Target, the bacterial toxin YoeB: MKLPRNVFENPKIIDFLEKRNLLKQYKKSKKKLLSSEVGGLDFKEREPKKSGIYSFRINKQFRVFGFFDEQNDFIISEINNHQN

Starting antibody Fv: VH: QVQLTESGPGLVAPSQSLSITCTVSGFVVTLMEDHWVRQPPGKGLEWLVVIEHDDEKYYNSALKSRLSISKDNSKSQVFLKMNSLQTDDTAMYYCARGEPMAYWGQGTTLTVSS VL: DIELTQSPATLSVTPGDSVSLSCRASQSVSQYLHWYQQKSHESPRLLIKYASNLQSGIPSRFSGSGSGTDFTLSINSVETEDFGMYFCQQGYSDPSTFGGGTKLEIK

This is the structural model for those sequences.
Amino acid sequence: MKLPRNVFENPKIIDFLEKRNLLKQYKKSKKKLLSSEVGGLDFKEREPKKSGIYSFRINKQFRVFGFFDEQNDFIISEINNHQN
Amino acid sequence: QVQLTESGPGLVAPSQSLSITCTVSGFVVTLMEDHWVRQPPGKGLEWLVVIEHDDEKYYNSALKSRLSISKDNSKSQVFLKMNSLQTDDTAMYYCARGEPMAYWGQGTTLTVSS
Amino acid sequence: DIELTQSPATLSVTPGDSVSLSCRASQSVSQYLHWYQQKSHESPRLLIKYASNLQSGIPSRFSGSGSGTDFTLSINSVETEDFGMYFCQQGYSDPSTFGGGTKLEIK
């Protein structure tokens, strides 16, 4: 399992999370990911194969999506409220 | 290995349009944004425009009416168009990928002269 | 638009000196402030991301600090290859903007 060195977010993701009172839930999931405690996150690479796009759950409704850069930092670029 | 390569016309006359292509190789992640940045001779960097992974576009406020950006993901290409060129549009034009911009092309020079 | 003001415009030093370059934003950019180096006839190169995070392959004598509006790039013991232009860039708010640059030159 590929795990990130650091996690960074597009500012629009932070704005989205704040406006919906999701920032605390996101920070909890982010902390789990950075400590390799991935239970309940459903951290995985999304289709298609070798997309390079990974996602993890912040609650029942929301997932964040991102990719790893060459330094193994995870860059979160999208958030989706669709249940998967 | 990610590589970005700009190609453009080099020399154009005032009032004409610029078209520059950035070709990206060695990387397939679709969540990264692409920027155009220019640098007039002996001057600093000027950010022009970004196209995000979801096709949202944001423009330099002073140049918005003259700029457009598009991409063709099947060819890994990003396109810049600038209309109504003037001599002060003379610059090196770079494409860059990511935020922060970790990947830069070598640049292509545009000279706007009669 | 968020304006970034870099100072000084030119910094003349002897190799071995330690220096600090300033970038001040007209409004908060949180930690979304990045530093680039540009040597003569080269493309910019990312040095520091998110105010303080050293990019891979960049010597440890480079460091960044600050958040919000006031940011500093520090070079501990300048080497001859460090001379060139340094730019800050904010990725917090669209449109993105660059500072005017600081030229680091040999005294």
């Amino acid at each position: 399992m590929k795990l990130p060195r650091n996690v960074f977010e597009n500012p629009k993701i932070i704005d989205f999370l704040e406006k919906r009172n999701l920032l605390k839930q996101y920070k909890k999931s982010k902390k789990k990911l950075l400590s390799s405690e991935v239970g309940g996150l459903d951290f995985k690479e999304r289709e298609p194969k070798k997309s390079g796009i990974y996602s993890f759950r912040i609650n029942k409704q929301f997932r964040v999506f991102g990719f790893f850069d060459e330094q193994n930092d995870f860059i979160i670029s999208e958030i989706n409220n669709h249940q998967n | 290995q990610v590589q970005l390569t700009e190609s453009g016309p080099g020399l154009v006359a005032p009032s004409q349009s610029l078209s520059i292509t950035c070709t990206v190789s060695g990387f397939v992640v679709t969540l990264m944004e692409d920027h155009w940045v220019r640098q007039p001779p002996g001057k600093g960097l000027e950010w022009l425009v970004v196209i995000e992974h979801d096709d949202e576009k944001y423009y330099n406020s002073a140049l918005k009416s003259r700029l457009s950006i598009s991409k063709d993901n099947s060819k890994s290409q990003v396109f810049l168009k600038m209309n109504s060129l003037q001599t002060d549009d003379t610059a090196m034009y770079y494409c860059a990928r990511g935020e922060p911009m970790a990947y830069w092309g070598q640049g292509t020079t545009l000279t706007v002269s009669s | 638009d968020i304006e970034l003001t870099q100072s000084p415009a030119t910094l003349s030093v002897t190799p071995g000196d330690s220096v600090s370059l300033s970038c001040r934003a007209s409004q908060s950019v949180s930690q979304y402030l990045h530093w680039y180096q540009q040597k003569s006839h080269e493309s910019p190169r990312l040095l520091i991301k998110y105010a303080s995070n050293l990019q891979s392959g960049i010597p440890s004598r480079f460091s960044g600090s600050g958040s919000g509006t006031d940011f500093t790039l520090s070079i501990n013991s300048v080497e001859t290859e460090d001379f060139g232009m340094y730019f800050c860039q904010q990725g917090y708010s669209d449109p993105s903007t660059f500072g005017g640059g600081t030229k680091l030159e040999i005294k």

The site spans strand residues of the target such as Phe8, Phe67 and Asp69, helical Pro11 and Lys12, and loop residues including Asn10, Ile53, Glu70 and Gln71. Binder residues carry HC or LC for heavy or light chain, numbered sequentially along each, while unprefixed residues are the target's. All structures and outcomes here are computed, not measured, and real binding may differ.

## Round 1

HC Met32 rests on Phe67, and LC Ser56 on Gln71. What is the expected outcome of HC Met32 to Pro with LC Ser56 to Tyr?

Probably greatly diminished binding, so the starting design remains the current lead. The model finds no reliable pose. Proline may distort its loop, or tyrosine may be too bulky beside Gln71.

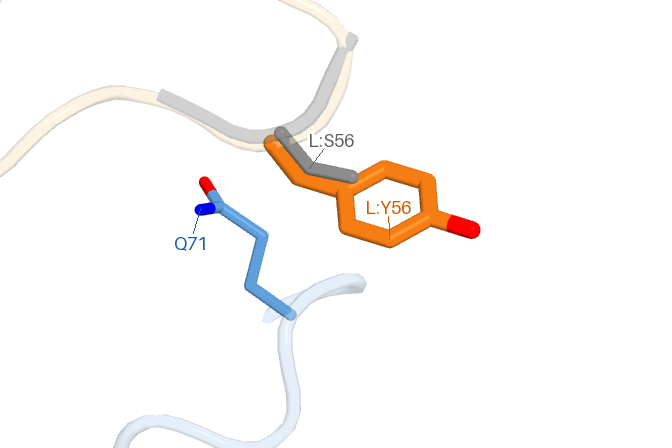
LC Ser56 to Tyr near Gln71, overlaid on the earlier pose, with the old side chain gray, the new one orange and the target blue. Throughout, dashed lines are the polar contacts of just the one model drawn; the text goes by what most predictions agree on, which may be fewer bonds.

## Round 2

LC Tyr32 lies against Glu9 and Pro11 and hydrogen-bonds to the Glu9 backbone. LC Tyr50 contacts Phe8, and LC Leu54 grazes Gln71. What's the likely effect of LC Tyr32 to Val, LC Tyr50 to Ser and LC Leu54 to Ser?

Likely a large loss in binding, and the mutations are dropped. No convincing complex emerges, plausibly because small side chains cannot cover the surface the rings did.

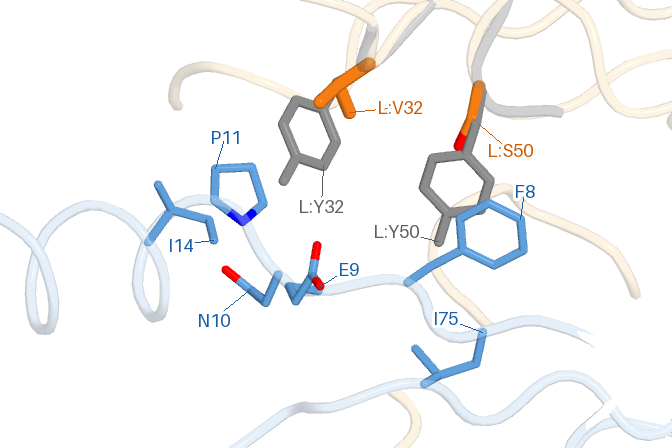
LC Tyr32 to Val and LC Tyr50 to Ser, overlaid on the earlier pose near Phe8, Glu9 and Pro11.

## Round 3

HC Ala102 has no steady contact, LC Asn53 touches Phe8, and LC Tyr92 sits on Pro11. After HC Ala102 to Arg, LC Asn53 to Tyr and LC Tyr92 to Leu, how well does the antibody bind?

Probably better than before, and this becomes the current lead. HC Arg102 forms a salt bridge with Glu70, LC Tyr53 covers Asn6 and Phe8, and LC Leu92 keeps Pro11. Elsewhere, LC Gln55 hydrogen-bonds to Glu70, while HC Tyr58 and LC Asp94 engage Lys12. Charge pairing and broader packing may both contribute.

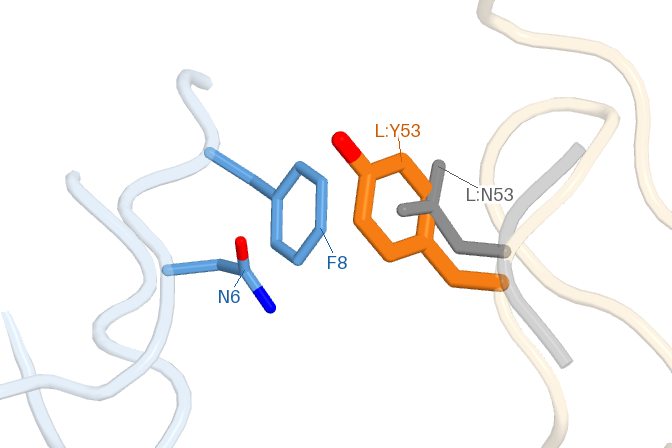
LC Asn53 to Tyr beside Asn6 and Phe8.

## Round 4

HC Met32 contacts Phe67, while HC Gly98 has no lasting partner. Does HC Met32 to Val with HC Gly98 to Leu hold the target more firmly?

Yes, more firmly by prediction, and both are carried forward. HC Val32 gives up Phe67 and HC Leu98 takes over, perhaps offering the ring a snugger hydrophobic partner.

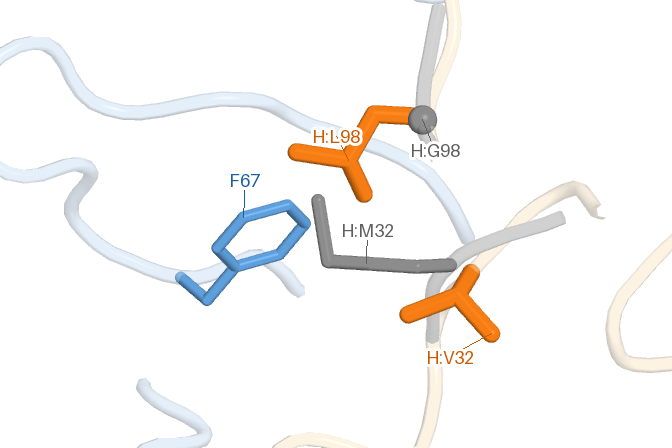
HC Met32 to Val and HC Gly98 to Leu around Phe67.

## Round 5

HC Leu31 nestles among Ile53, Phe65, Gly66, Phe67 and Ser77, and HC Leu98 also meets Phe67. How do HC Leu31 to Phe and HC Leu98 to Phe alter the interaction?

It is predicted to be greatly diminished, so the lead stands. Both rings touch Phe67, but HC Phe31 trades Phe65 and Gly66 for Glu78, and HC His53 loses Ser77. Together the larger side chains may crowd this patch.

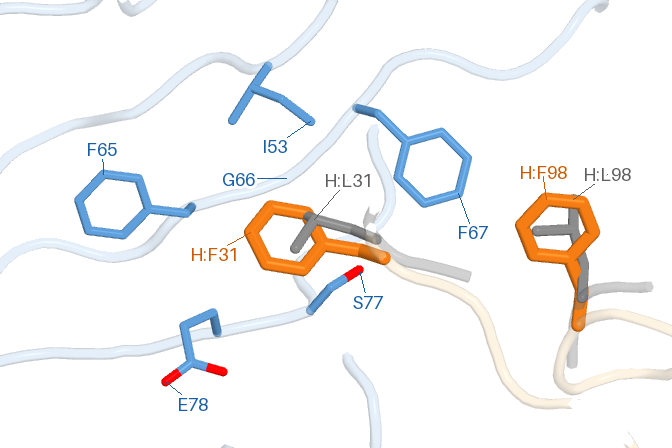
HC Leu31 to Phe and HC Leu98 to Phe near Ile53, Phe67 and Glu78.

## Round 6

HC Glu52 forms a salt bridge with Lys12, and HC Leu98 leans on Phe67. What is the expected outcome of HC Glu52 to Tyr with HC Leu98 to Gly?

Probably diminished binding, and neither is kept. HC Tyr52 only brushes Asn10 and Lys12, and HC Gly98 loses Phe67. HC Val32 now reaches that ring, which apparently cannot make up for the lost charge pair and leucine.

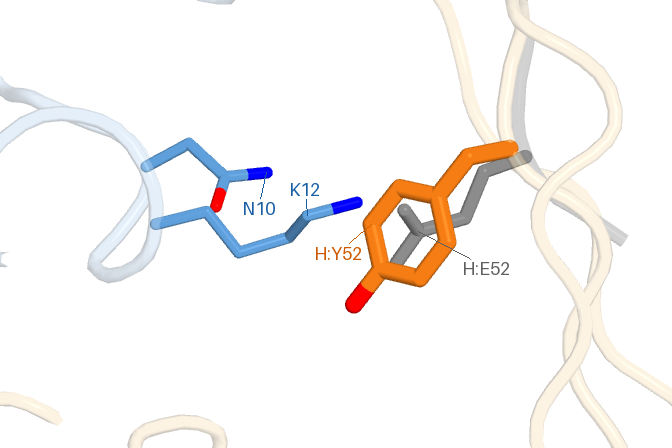
HC Glu52 to Tyr beside Asn10 and Lys12.

## Round 7

HC Glu52 pairs with Lys12, HC Glu56 has no steady partner, and the LC Leu54 backbone hydrogen-bonds to Gln71. What's the likely effect of HC Glu52 to Arg, HC Glu56 to Asp and LC Leu54 to Ser?

Likely a gain in binding, giving a new lead. HC Arg52 lies along Lys12 and hydrogen-bonds to Asn10 and the Ser77 backbone, and HC Glu33 also bonds to Asn10. HC Asp56 stays unengaged, and LC Ser54 keeps the backbone bond. The new network may outweigh both the lost salt bridge and an approach of HC Asp54 toward like-charged Glu78, though no mutation is tested alone.

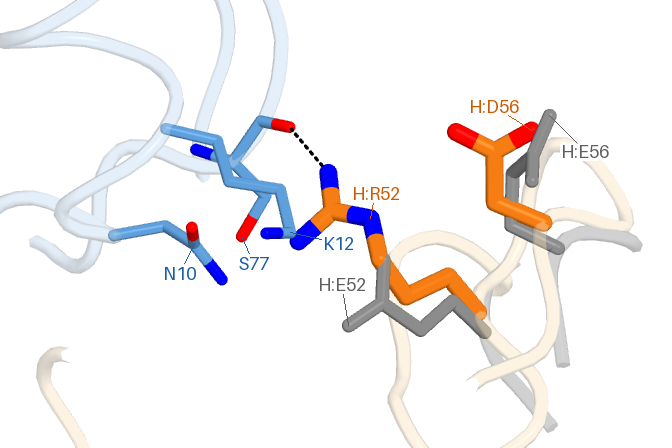
HC Glu52 to Arg and HC Glu56 to Asp, with Asn10, Lys12 and Ser77.

## Round 8

HC Leu98 contacts Phe67. LC Lys49 forms salt bridges with Asp69 and Asp73 and hydrogen-bonds to Gln71, while LC Gln55 bonds to Glu70. After HC Leu98 to Phe, LC Lys49 to His and LC Gln55 to Ala, how well does the antibody bind?

Probably far less well, leaving the lead unchanged. HC Phe98 retains Phe67, but LC His49 merely skims Phe8 and Asp73, and LC Ala55 loses Glu70. Shorter and mostly neutral, histidine seems a poor substitute for lysine among these acids.

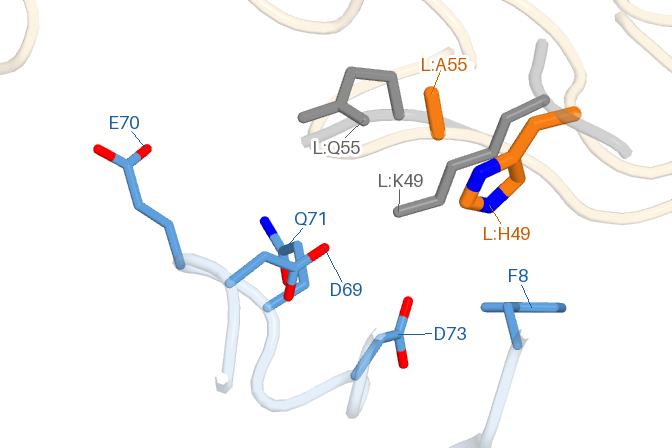
LC Lys49 to His and LC Gln55 to Ala near Asp69, Glu70, Gln71 and Asp73.

## Round 9

HC Thr30 grazes Ile53, LC Ser56 touches Gln71, and LC Leu92 rests on Pro11. Do HC Thr30 to Ile, LC Ser56 to Asp and LC Leu92 to Val tighten the hold?

No, the predicted hold is weaker, and they are discarded. Yet HC Ile30 packs against Ile53, LC Asp56 adds a backbone hydrogen bond to Gln71, and LC Val92 keeps Pro11. These contacts don't explain the loss, although extra negative charge near Glu70 could be unwelcome.

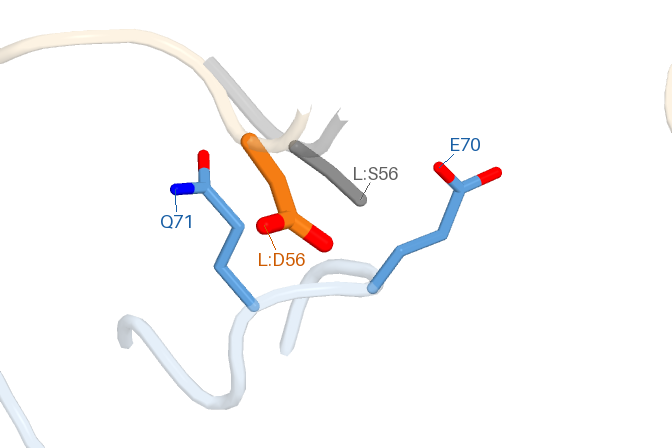
LC Ser56 to Asp beside Glu70 and Gln71.

## Round 10

HC Val29 meets Gly52 and Phe67, and LC Ser56 meets Gln71. How do HC Val29 to Leu and LC Ser56 to His alter the interaction?

It is expected to weaken, so the lead holds. HC Leu29 adds Ile53, and LC His56 adds Glu70 and a backbone hydrogen bond to Gln71. The contacts offer no clear reason for the decline.

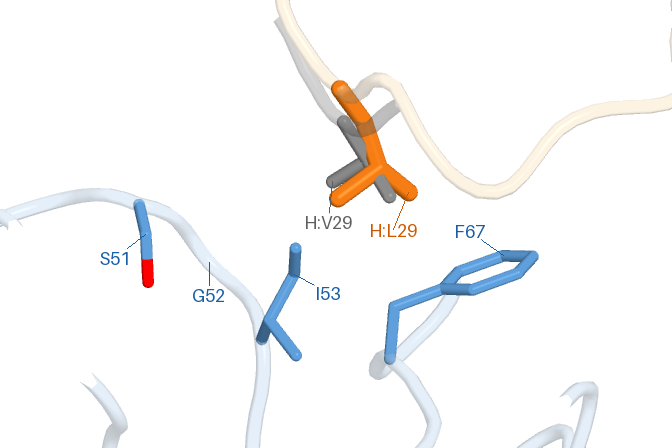
HC Val29 to Leu near Gly52, Ile53 and Phe67.

## Round 11

HC Tyr103 lightly touches Glu70, while LC Tyr32 covers Pro11 and bonds to the Glu9 backbone. What is the expected outcome of HC Tyr103 to Lys with LC Tyr32 to Phe?

Probably diminished binding, and both are set aside. HC Lys103 finds no stable partner, even near acidic Glu70. LC Phe32 keeps Pro11 but lacks the hydroxyl needed to bond to Glu9, which may account for part of the loss.

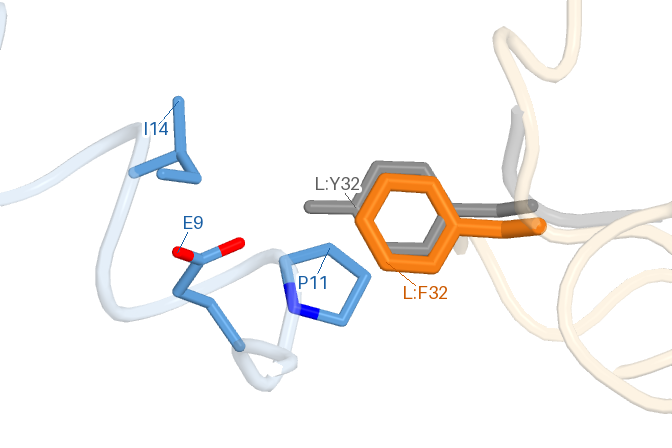
LC Tyr32 to Phe beside Glu9 and Pro11.

## Round 12

Again, HC Tyr103 skims Glu70 and LC Tyr32 engages Glu9 and Pro11. What's the likely effect of HC Tyr103 to Ser with LC Tyr32 to Glu?

Likely a severe loss in binding, so neither survives. The model cannot place the antibody with confidence. Glutamate removes a ring from Pro11 and may repel Glu9, though the serine could share responsibility.

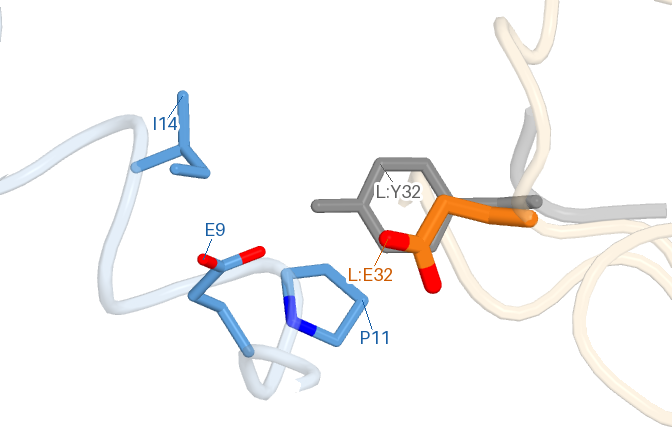
LC Tyr32 to Glu, with Glu9, Pro11 and Ile14.

## Round 13

HC Leu31 fills the patch around Ile53 and Phe67, and HC Glu33 hydrogen-bonds to Asn10. After HC Leu31 to Phe and HC Glu33 to Asp, how well does the antibody bind?

Probably less well, and the lead is retained. HC Phe31 keeps the leucine's contacts and adds Glu78, but the shorter HC Asp33 hardly reaches Asn10. HC Arg52 and LC Asp94 both lose Lys12, suggesting a disturbed polar network.

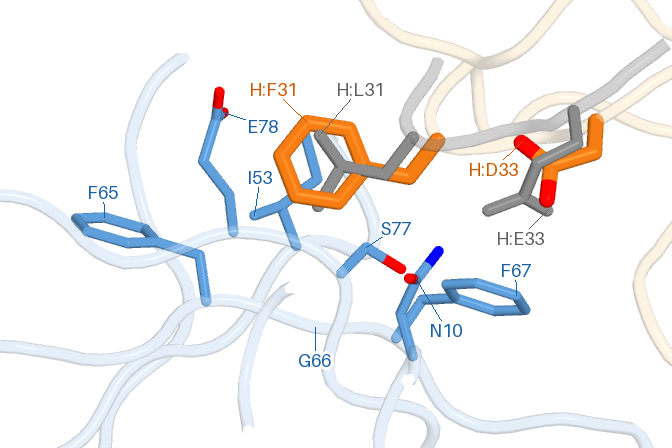
HC Leu31 to Phe and HC Glu33 to Asp near Asn10, Phe67 and Glu78.

## Round 14

HC Leu31 occupies that same patch, LC Tyr50 lies on Phe8, and LC Leu92 on Pro11. Do HC Leu31 to Val, LC Tyr50 to Met and LC Leu92 to Pro give firmer binding?

No, predicted binding is far weaker, and all are rejected. No dependable pose is found. Valine may underfill the patch, methionine lacks a ring for Phe8, and proline may bend its loop.

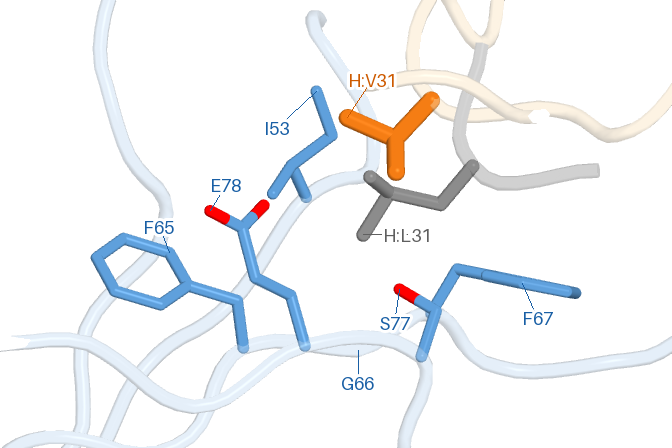
HC Leu31 to Val among Ile53, Phe65, Gly66, Phe67 and Ser77.

## Round 15

LC Tyr32 bonds to the Glu9 backbone and shares Pro11 with LC Leu92. How do LC Tyr32 to Gln and LC Leu92 to Phe alter the interaction?

The modelled interaction is diminished, so the lead stays. LC Gln32 preserves the tyrosine's contacts, but LC Phe92 scarcely meets Pro11, and HC Arg52 slips off Lys12. Looser packing around the proline is a plausible cause.

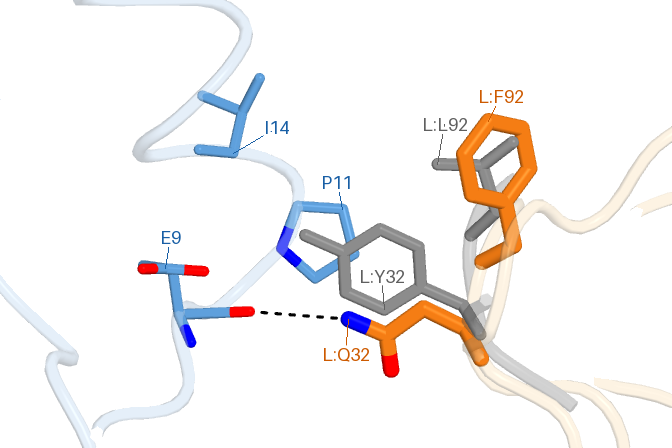
LC Tyr32 to Gln and LC Leu92 to Phe around Glu9 and Pro11.

## Round 16

LC Lys49 engages Asp69, Gln71 and Asp73, LC Gly91 grazes Pro11, and LC Asp94 pairs with Lys12. What is the expected outcome of LC Lys49 to Leu, LC Gly91 to Pro and LC Asp94 to Arg?

Probably greatly diminished binding, and none is adopted. LC Leu49 packs against Phe8 and LC Pro91 against Pro11, while LC Arg94 loses Lys12. HC Asp54 and HC Asp56 pair with Lys12 instead, so the lost salt bridges to Asp69 and Asp73 may be the greater cost.

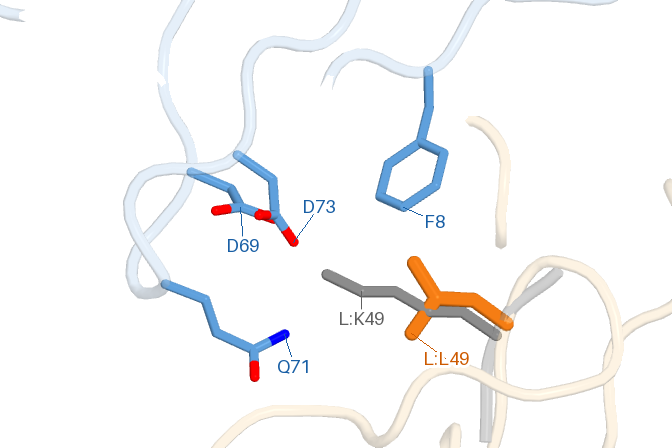
LC Lys49 to Leu near Phe8, Asp69, Gln71 and Asp73.

## Round 17

HC Leu98 rests on Phe67, and HC Glu99 makes no steady contact. What's the likely effect of HC Leu98 to Gly with HC Glu99 to Gln?

Likely a loss in binding, and both are dropped. Neither new residue holds on to the target, although HC Tyr103 gains a hydrogen bond to Glu70. As in round 6, uncovering Phe67 seems costly.

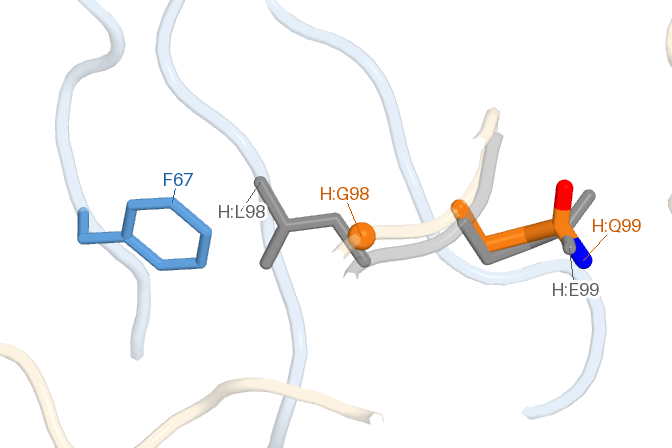
HC Leu98 to Gly and HC Glu99 to Gln near Phe67.

## What the target wants

The best design combines rounds 3, 4 and 7. It has a confidently modelled interface and is predicted to bind far better than the start.

Final sequence: VH: QVQLTESGPGLVAPSQSLSITCTVSGFVVTLVEDHWVRQPPGKGLEWLVVIRHDDDKYYNSALKSRLSISKDNSKSQVFLKMNSLQTDDTAMYYCARLEPMRYWGQGTTLTVSS VL: DIELTQSPATLSVTPGDSVSLSCRASQSVSQYLHWYQQKSHESPRLLIKYASYSQSGIPSRFSGSGSGTDFTLSINSVETEDFGMYFCQQGLSDPSTFGGGTKLEIK

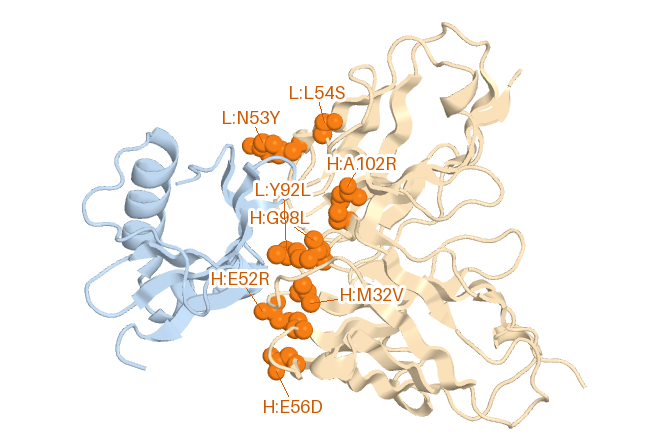
The final complex, with the target pale blue, the binder pale orange and side chains that differ from the start as orange spheres.

Because mutations came in groups, preferences at single positions are inferences. Around Phe67, the predictions favor aliphatic side chains: HC Val29, HC Leu31 and HC Leu98. Along Phe8 to Pro11, they favor tyrosines at LC 32, 50 and 53, with leucine at LC 92.

The acidic stretch from Asp69 to Asp73 appears to want long, positive side chains, LC Lys49 and HC Arg102, supported by a hydrogen bond from LC Gln55. Around Asn10 and Lys12, the favored network uses HC Arg52, HC Glu33 and LC Asp94.

The predictions argue against removing the charge at LC 49, stripping the tyrosine rings, swapping either HC leucine for a larger or smaller residue, and putting prolines in contact loops. Nor do they reward contacts for their own sake: variants that enlarge LC Ser56 never improve on the lead, even when they touch more of the target.